Reading the interface of a ferredoxin minibinder

The target is a ferredoxin from Pseudomonadota: MPRGCKCKGHIMISVTFITNDNKVLQGPENSNLLRISLRGQGGIPFKCGGGLCGTCKCRIEQGQEHVDAVKPKERKHLSDEQIDQGYRMACQTFVNGDVSVSW

The starting design is a 94-residue minibinder: SGSSKTGLSPEEIDALADSIAAGIKKTIDDNKGLSKKEILKILRKVVIKKLGGKISEKAVAKIIAAIIKEADEMSDDQIVNDVDNMAYVKLYQQ

Predicted complex (target, then binder):
């Protein structure tokens, strides 16, 4: 129901997984990006889940204003330039509006 | 699909991960001033309590070892904030 349907009063956000043929998955507000990807086979690479390994690196192509702030542990894997370009660690990223991601 | 090697649905994995995080947070809140070693022992006990009987003992042991290894490199606040996602990933991988 990507039309912004509010059938049960829930607000859902949508994530478009550009690198996986623009597959669209949904979750409630403040959903973890990696968990959305795992739940629906979104395709973001993963290994640790705790932000230590750097494997879940992705780029927020659209909707950067809808994700939470970059966390200190992400800076161990992302340069300042990458952060400015919208790169995030998916396991550390929470989504509160529609976004698109690539990797 | 949402099936894992454990036979758990994505919804079941979500619930277990959330239950583990809640158990760890409650224990840390109830026992202020714990050392890292004490917190890791609590992590081990909570994971065993929440997953025991739901998946194989071998899978539980692998999940515990992986979570403890990651948590040893984290602050107490980071553990509380990330342990549900860590548990989710480890359950999904089993």
């Amino acid at each position: 129901m990507p039309r912004g349907c509010k059938c049960k009063g829930h607000i859902m956000i949508s994530v478009t997984f550009i690198t996986n043929d623009n597959k669209v998955l949904q979750g409630p507000e403040n959903s973890n990006l990696l968990r959305i990807s795992l739940r629906g086979q979104g395709g973001i690479p993963f290994k640790c889940g705790g932000g230590l390994c750097g494997t879940c690196k992705c780029r927020i192509e659209q909707g950067q204003e809808h994700v939470d702030a970059v966390k200190p542990k992400e800076r161990k894997h992302l340069s300042d330039e990458q952060i400015d370009q919208g790169y995030r660690m998916a396991c550390q990223t929470f989504v509160n509006g529609d976004v698109s991601v690539s990797w | 699909s949402g099936s894992s090697k454990t036979g758990l649905s994505p919804e079941e994995i979500d619930a277990l991960a959330d239950s583990i995080a809640a158990g760890i947070k409650k224990t840390i809140d109830d026992n202020k001033g714990l050392s890292k070693k004490e917190i890791l022992k609590i992590l081990r006990k909570v994971v065993i309590k929440k997953l025991g009987g739901k998946i194989s003992e071998k899978a539980v042991a692998k999940i515990i070892a992986a979570i403890i290894k990651e948590a040893d490199e984290m602050s107490d606040d980071q553990i509380v904030n990330d342990v549900d996602n860590m548990a989710y990933v480890k359950l999904y991988q089993q």

Every structure here is computed, and every binding outcome is inferred from those models rather than measured.

The binder sits on the target mainly through helix 4. Its Y88, V89 and Y92 cover a patch formed by target R35, L38, F46 and G49. Binder N85, K90 and Q93 hydrogen-bond to the backbone of the target's K47 to G49 loop, while M86 rests against target G50. Salt bridges flank this center: binder D14, D18 and D84 pair with target R35, D14 also with R39, and D82 with K73. From helix 3, E70 and E73 lean on target L52.

1. The first trial makes the mutations N85F and Y92I. Predicted binding strength seems lower than for the starting design. Binder N85 had hydrogen-bonded to the backbone of target G49 and C91, which a phenylalanine side chain cannot do, and Y92 had covered target L38 and F46. The variant cannot be placed reliably, so either loss could be responsible.

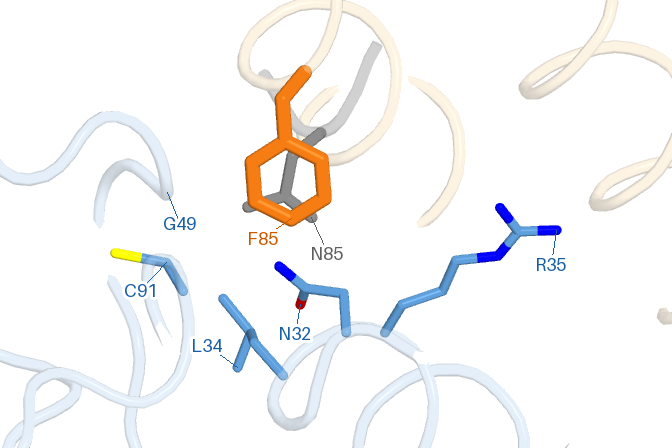
N85F near target R35, G49 and C91, with the old side chain gray, the new one orange and target residues blue. Throughout, dashed lines are the polar contacts of just the one model drawn; the description keeps to bonds found in a majority of the models.

2. The Y88E and V89G mutant looks like a large step backward in the predictions. In the starting design, Y88 lies against target R35 and L38, and V89 against F46 and G49. No dependable pose emerges for the variant. Trading a ring for a charge and removing the neighboring side chain probably strips away too much nonpolar surface, and glycine may also loosen the helix.

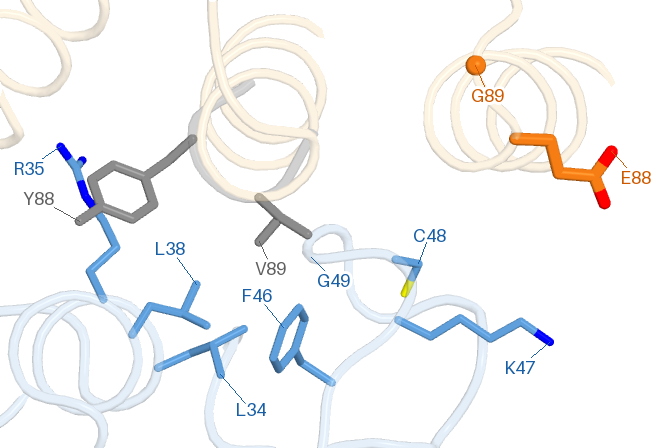
Y88E and V89G beside target R35, L38, F46 and G49.

3. N85Y with Q93Y seems to diminish predicted affinity sharply. Both original amides bond to target backbone, N85 at G49 and C91, and Q93 at K47. Bulky rings may not fit so close to the main chain, although the model gives no trustworthy placement to check this against.

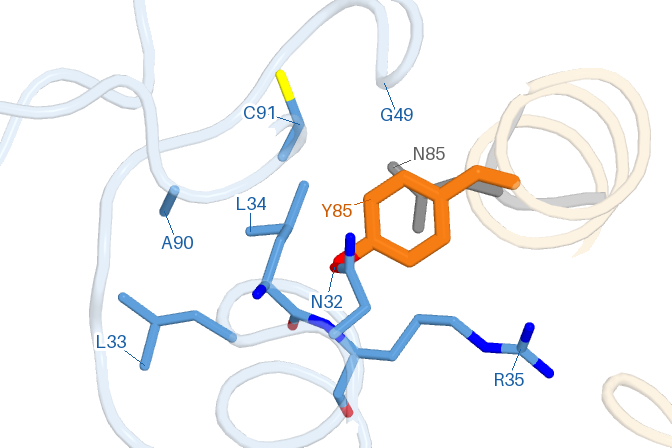
N85Y among target N32, R35, G49 and C91.

4. Computed binding strength for the E70I and D82A variant seems level with the starting design, which stays in place. Binder I70 keeps contact with target L52 but not C48, and A82 gives up the salt bridge to target K73. Meanwhile, binder M86 spreads onto target C48 and L52, which may offset the losses.

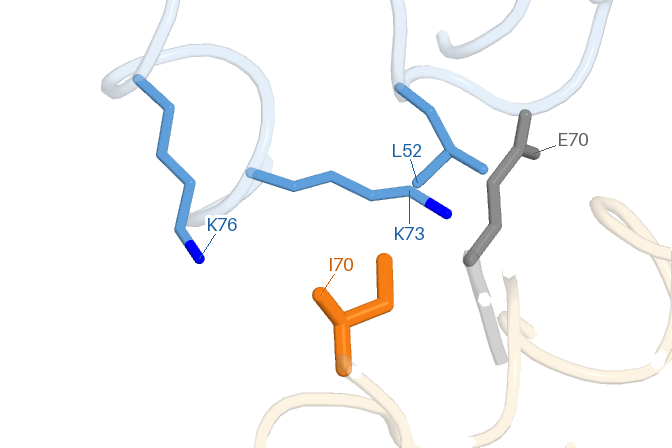
E70I with target L52, K73 and K76.

5. As modelled, the Y88G and Q93L mutant looks like a major setback. Glycine removes the ring that lay on target R35 and L38, and leucine lacks the amide of Q93, which bonded to the backbone of target K47. The binder's position becomes uncertain. Together with trial 2, this suggests that the ring at 88 matters, though neither trial changes it alone.

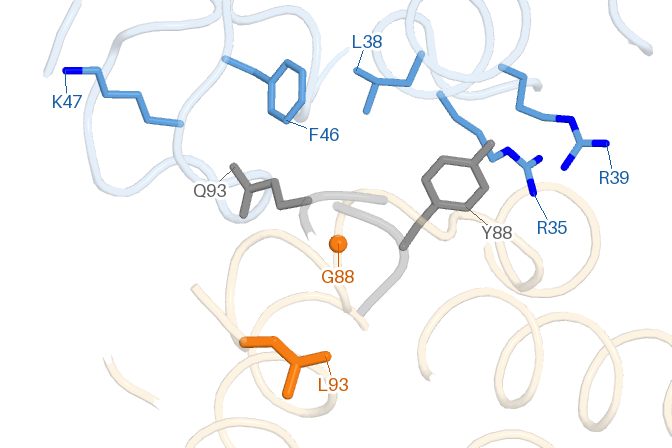
Y88G and Q93L facing target R35, L38, F46 and K47.

6. D82S with K90M seems to leave predicted affinity intact, and the pair is not kept. Binder S82 exchanges the salt bridge to target K73 for a hydrogen bond to the backbone of G50. M90 loses the lysine's bonds to target K47 and C48 and finds no lasting partner. Those bonds appear dispensable here, perhaps helped by a new bridge from binder E73 to target K76.

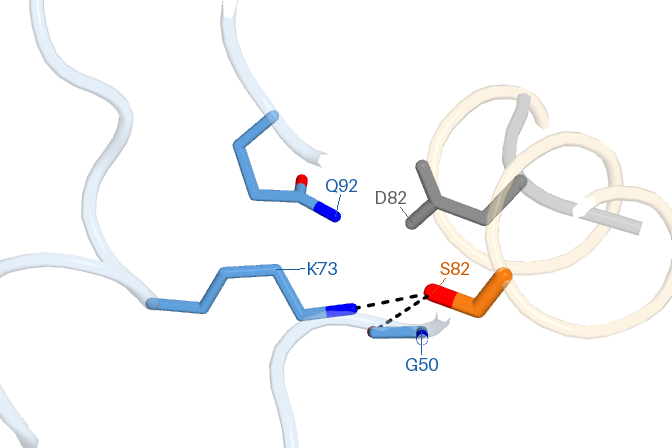
D82S near target G50, K73 and Q92.

7. Expected binding strength for the N85D and M86R variant is about that of the starting design, which remains the best design so far. Binder D85 forms a salt bridge with target R35 in place of the backbone bonds, and R86 lies along target G50 and L52. The binder shifts, bringing its P10 and E11 to target R39. Position 85 thus seems to accept a small polar substitute more readily than a ring.

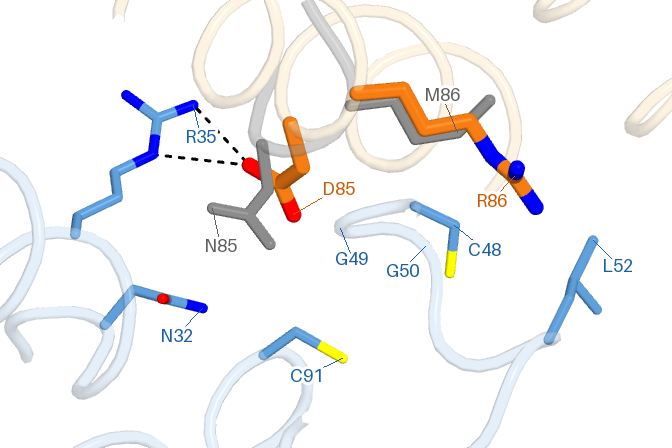
N85D and M86R with target R35, G49, G50 and L52.

8. The I67Q and D82E mutant looks like a large improvement in predicted binding. Binder I67 had no consistent contact, whereas Q67 hydrogen-bonds to target K73. E82, one carbon longer than aspartate, keeps the salt bridge to K73 and also lies against it. Binder E70 joins in around the same lysine and pairs with target K76, while N81 meets target F94. Surrounding K73 with polar partners plausibly explains the gain, though the credit cannot be divided. Both mutations are carried forward.

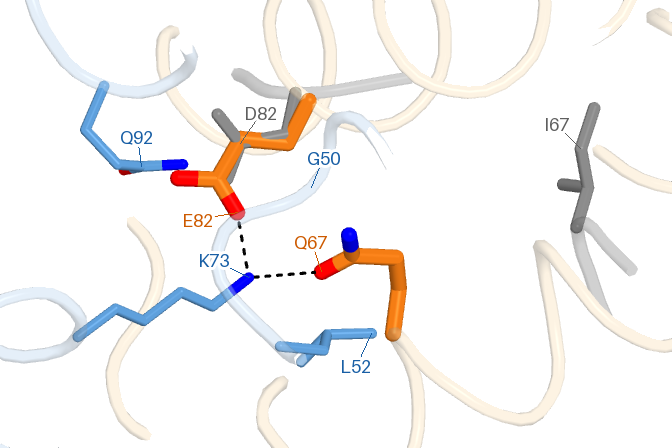
I67Q and D82E around target G50, L52, K73 and Q92.

9. M74Y with N81I seems to diminish computed affinity greatly against the new best design so far. There, binder M74 only grazes target K73 from a loop, and N81 rests on target F94. The variant has no reliable pose. Tyrosine might crowd the K73 site, or branched isoleucine might suit helix 4 poorly, but the contacts do not settle the question.

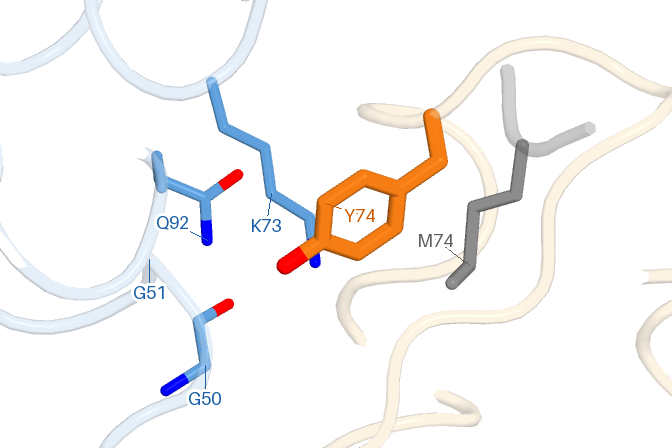
M74Y near target G50, G51, K73 and Q92.

10. Predicted binding strength for the E11D and A17L variant seems lower than for the best design so far. Binder D11 keeps the salt bridge to target R39, and L17 makes fuller contact with target R35 than alanine did. Elsewhere, some packing is gained, but binder Q93 loses its bond to target K47. These mixed changes do not clearly explain the decline.

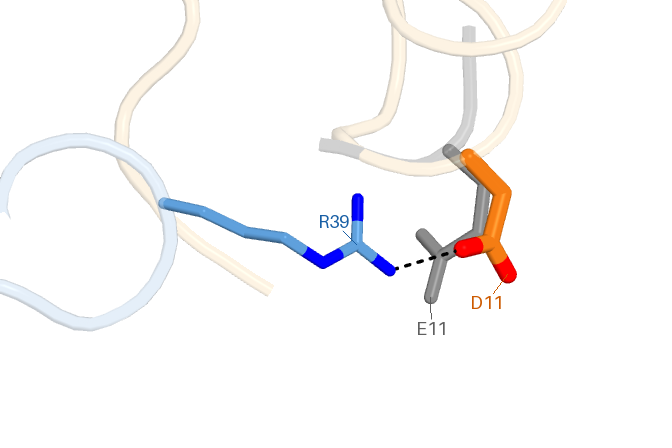
E11D beside target R39.

11. The E11D and D84T mutant looks like an improvement in the predictions. Binder D11 again pairs with target R39, and the backbone of P10 now hydrogen-bonds to that arginine too. T84 gives up a salt bridge and only brushes target R35. A better hold on R39 may outweigh that loss. Since E11D also appears in trial 10, its accompanying mutation evidently matters. Both mutations join the best design so far.

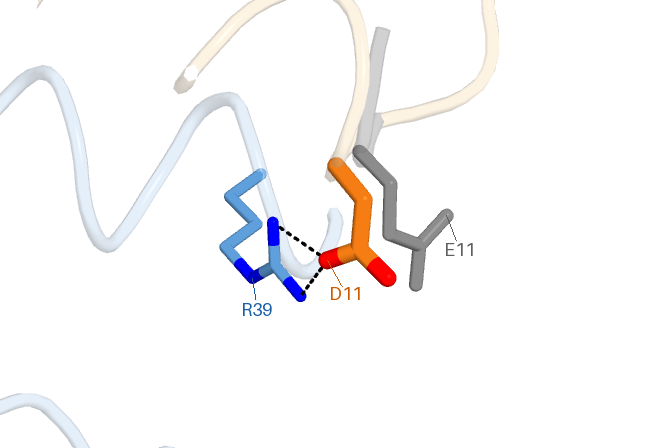
E11D and target R39 in close-up.

12. Q78N with Y92I seems to cut modelled affinity severely. Binder position 78 is at the fringe of the interface before and after. Y92 had been lying across target L38 and R39, whereas I92 touches F46 instead, and binder N85 and V89 both lose their contacts with target G49. As in trial 1, the missing tyrosine is a reasonable suspect, but its effect is not isolated.

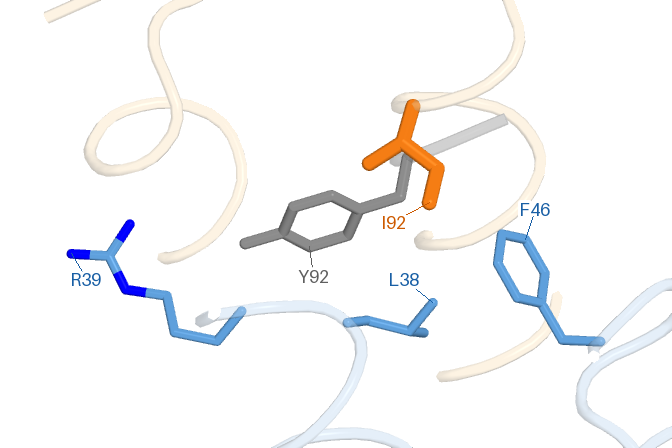
Y92I with target L38, R39 and F46.

13. Computed binding strength for the D14E and A17D variant seems far lower than for the best design so far. Binder D14 had a salt bridge to target R39, but E14 holds no steady contact and D17 scarcely reaches the arginine. Binder P10 and D11 let go of R39 as well, and new hydrogen bonds from N81 apparently do not compensate. The placement of negative charge seems to count for more than the amount.

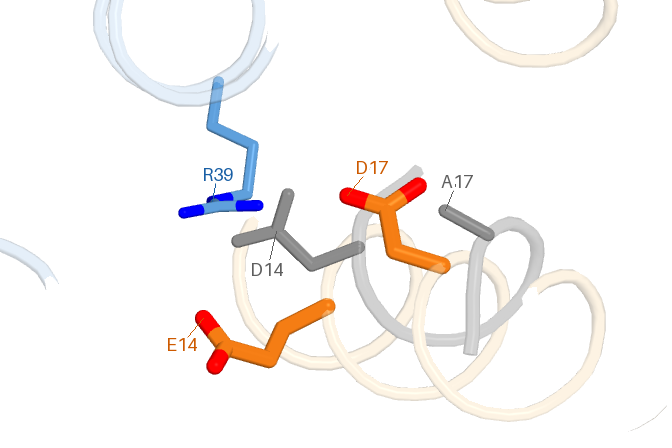
D14E and A17D near target R39.

14. The Y88F and Y92L mutant looks like a step backward in predicted binding. Binder F88 keeps the contacts with target R35 and L38, while L92 stays on L38 but trades R39 for F46. Binder P10 loses its hydrogen bond to R39, and N85 and V89 again part from target G49. The tyrosines may help seat the whole helix, whether through the hydroxyl at 88, the ring at 92 or both.

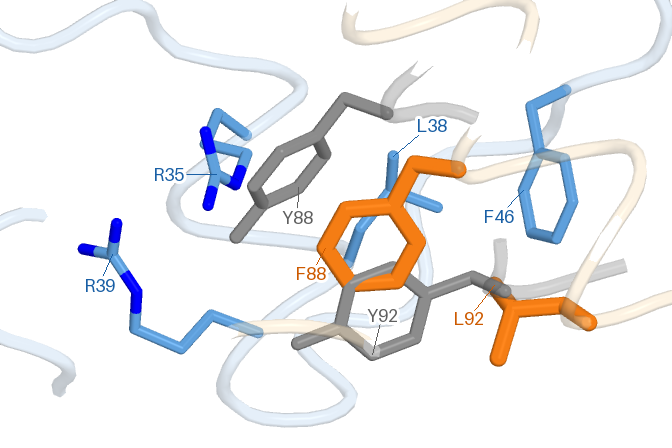
Y88F and Y92L against target R35, L38, R39 and F46.

15. D14F with E82R seems to diminish expected affinity. Binder F14 lies on target P28, R35 and R39 but cannot form the old salt bridge. R82 bonds to the backbone of target G50, yet puts a positive charge beside K73, and binder Q67 loses its bond to that lysine. Neutral residues at 82 were tolerated in the starting design, so repulsion, disruption of the newer K73 contacts or the loss at 14 could each contribute.

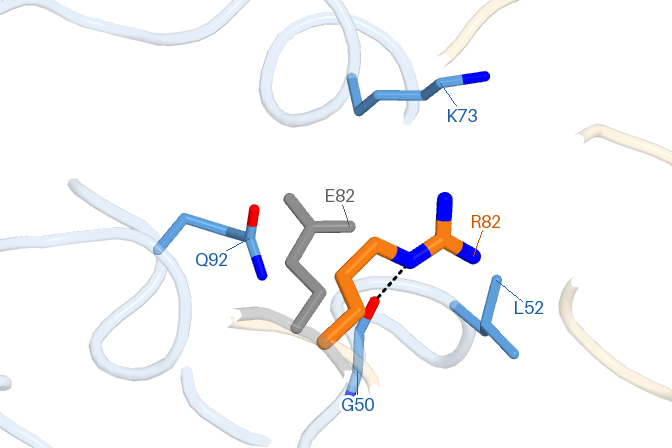
E82R near target G50, L52, K73 and Q92.

16. Predicted binding strength for the A66L and Q67Y variant seems much lower than for the best design so far. Binder L66 gains contact with target L52, but Y67 only skims the surface where glutamine hydrogen-bonded to target K73 and the backbone of G50. The added nonpolar contact probably cannot replace those bonds.

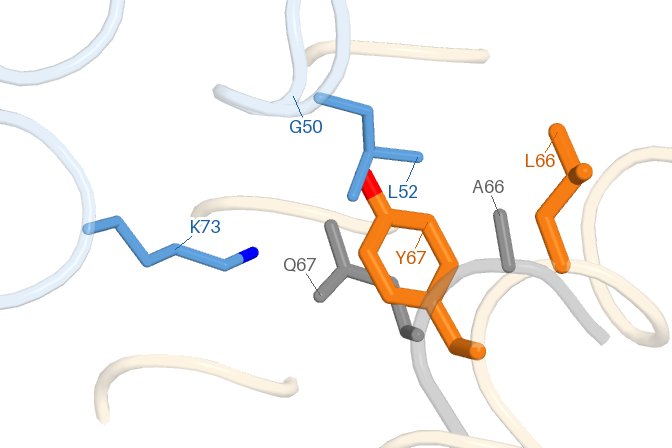
A66L and Q67Y beside target G50, L52 and K73.

The best design overall comes from trial 11. It carries E11D, I67Q, D82E and D84T, has a confidently modelled interface, and is predicted to bind far better than the start.

Its sequence is: SGSSKTGLSPDEIDALADSIAAGIKKTIDDNKGLSKKEILKILRKVVIKKLGGKISEKAVAKIIAAQIKEADEMSDDQIVNEVTNMAYVKLYQQ

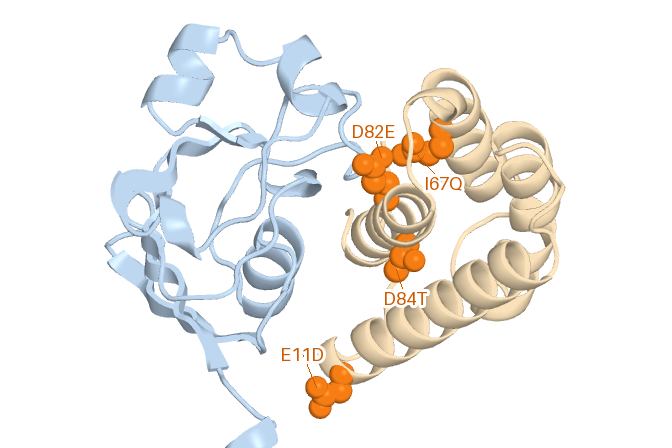
The whole final complex, with the target pale blue, the binder pale orange and side chains that differ from the start as orange spheres.

The predictions favor a binder whose helix 4 covers target L38, F46 and the neighboring glycine-rich loop, with tyrosines at 88 and 92 and valine at 89. Beside these, they favor a small polar residue at 85 and glutamine at 93, within reach of the target backbone. On one flank, target K73 and K76 are best met by binder glutamine at 67 and glutamates at 70, 73 and 82. On the other, target R39 is best met by binder P10 and aspartates at 11 and 14. Binder positions 84, 86 and 90 appear more forgiving.

Because the mutations came in pairs, these preferences for single positions remain inferences. With that caution, the predictions argue against aromatic rings at binder 67 and 85, smaller side chains at 88, 89 and 92, a positive charge at 82, and replacing the aspartate at 14, even with another acid.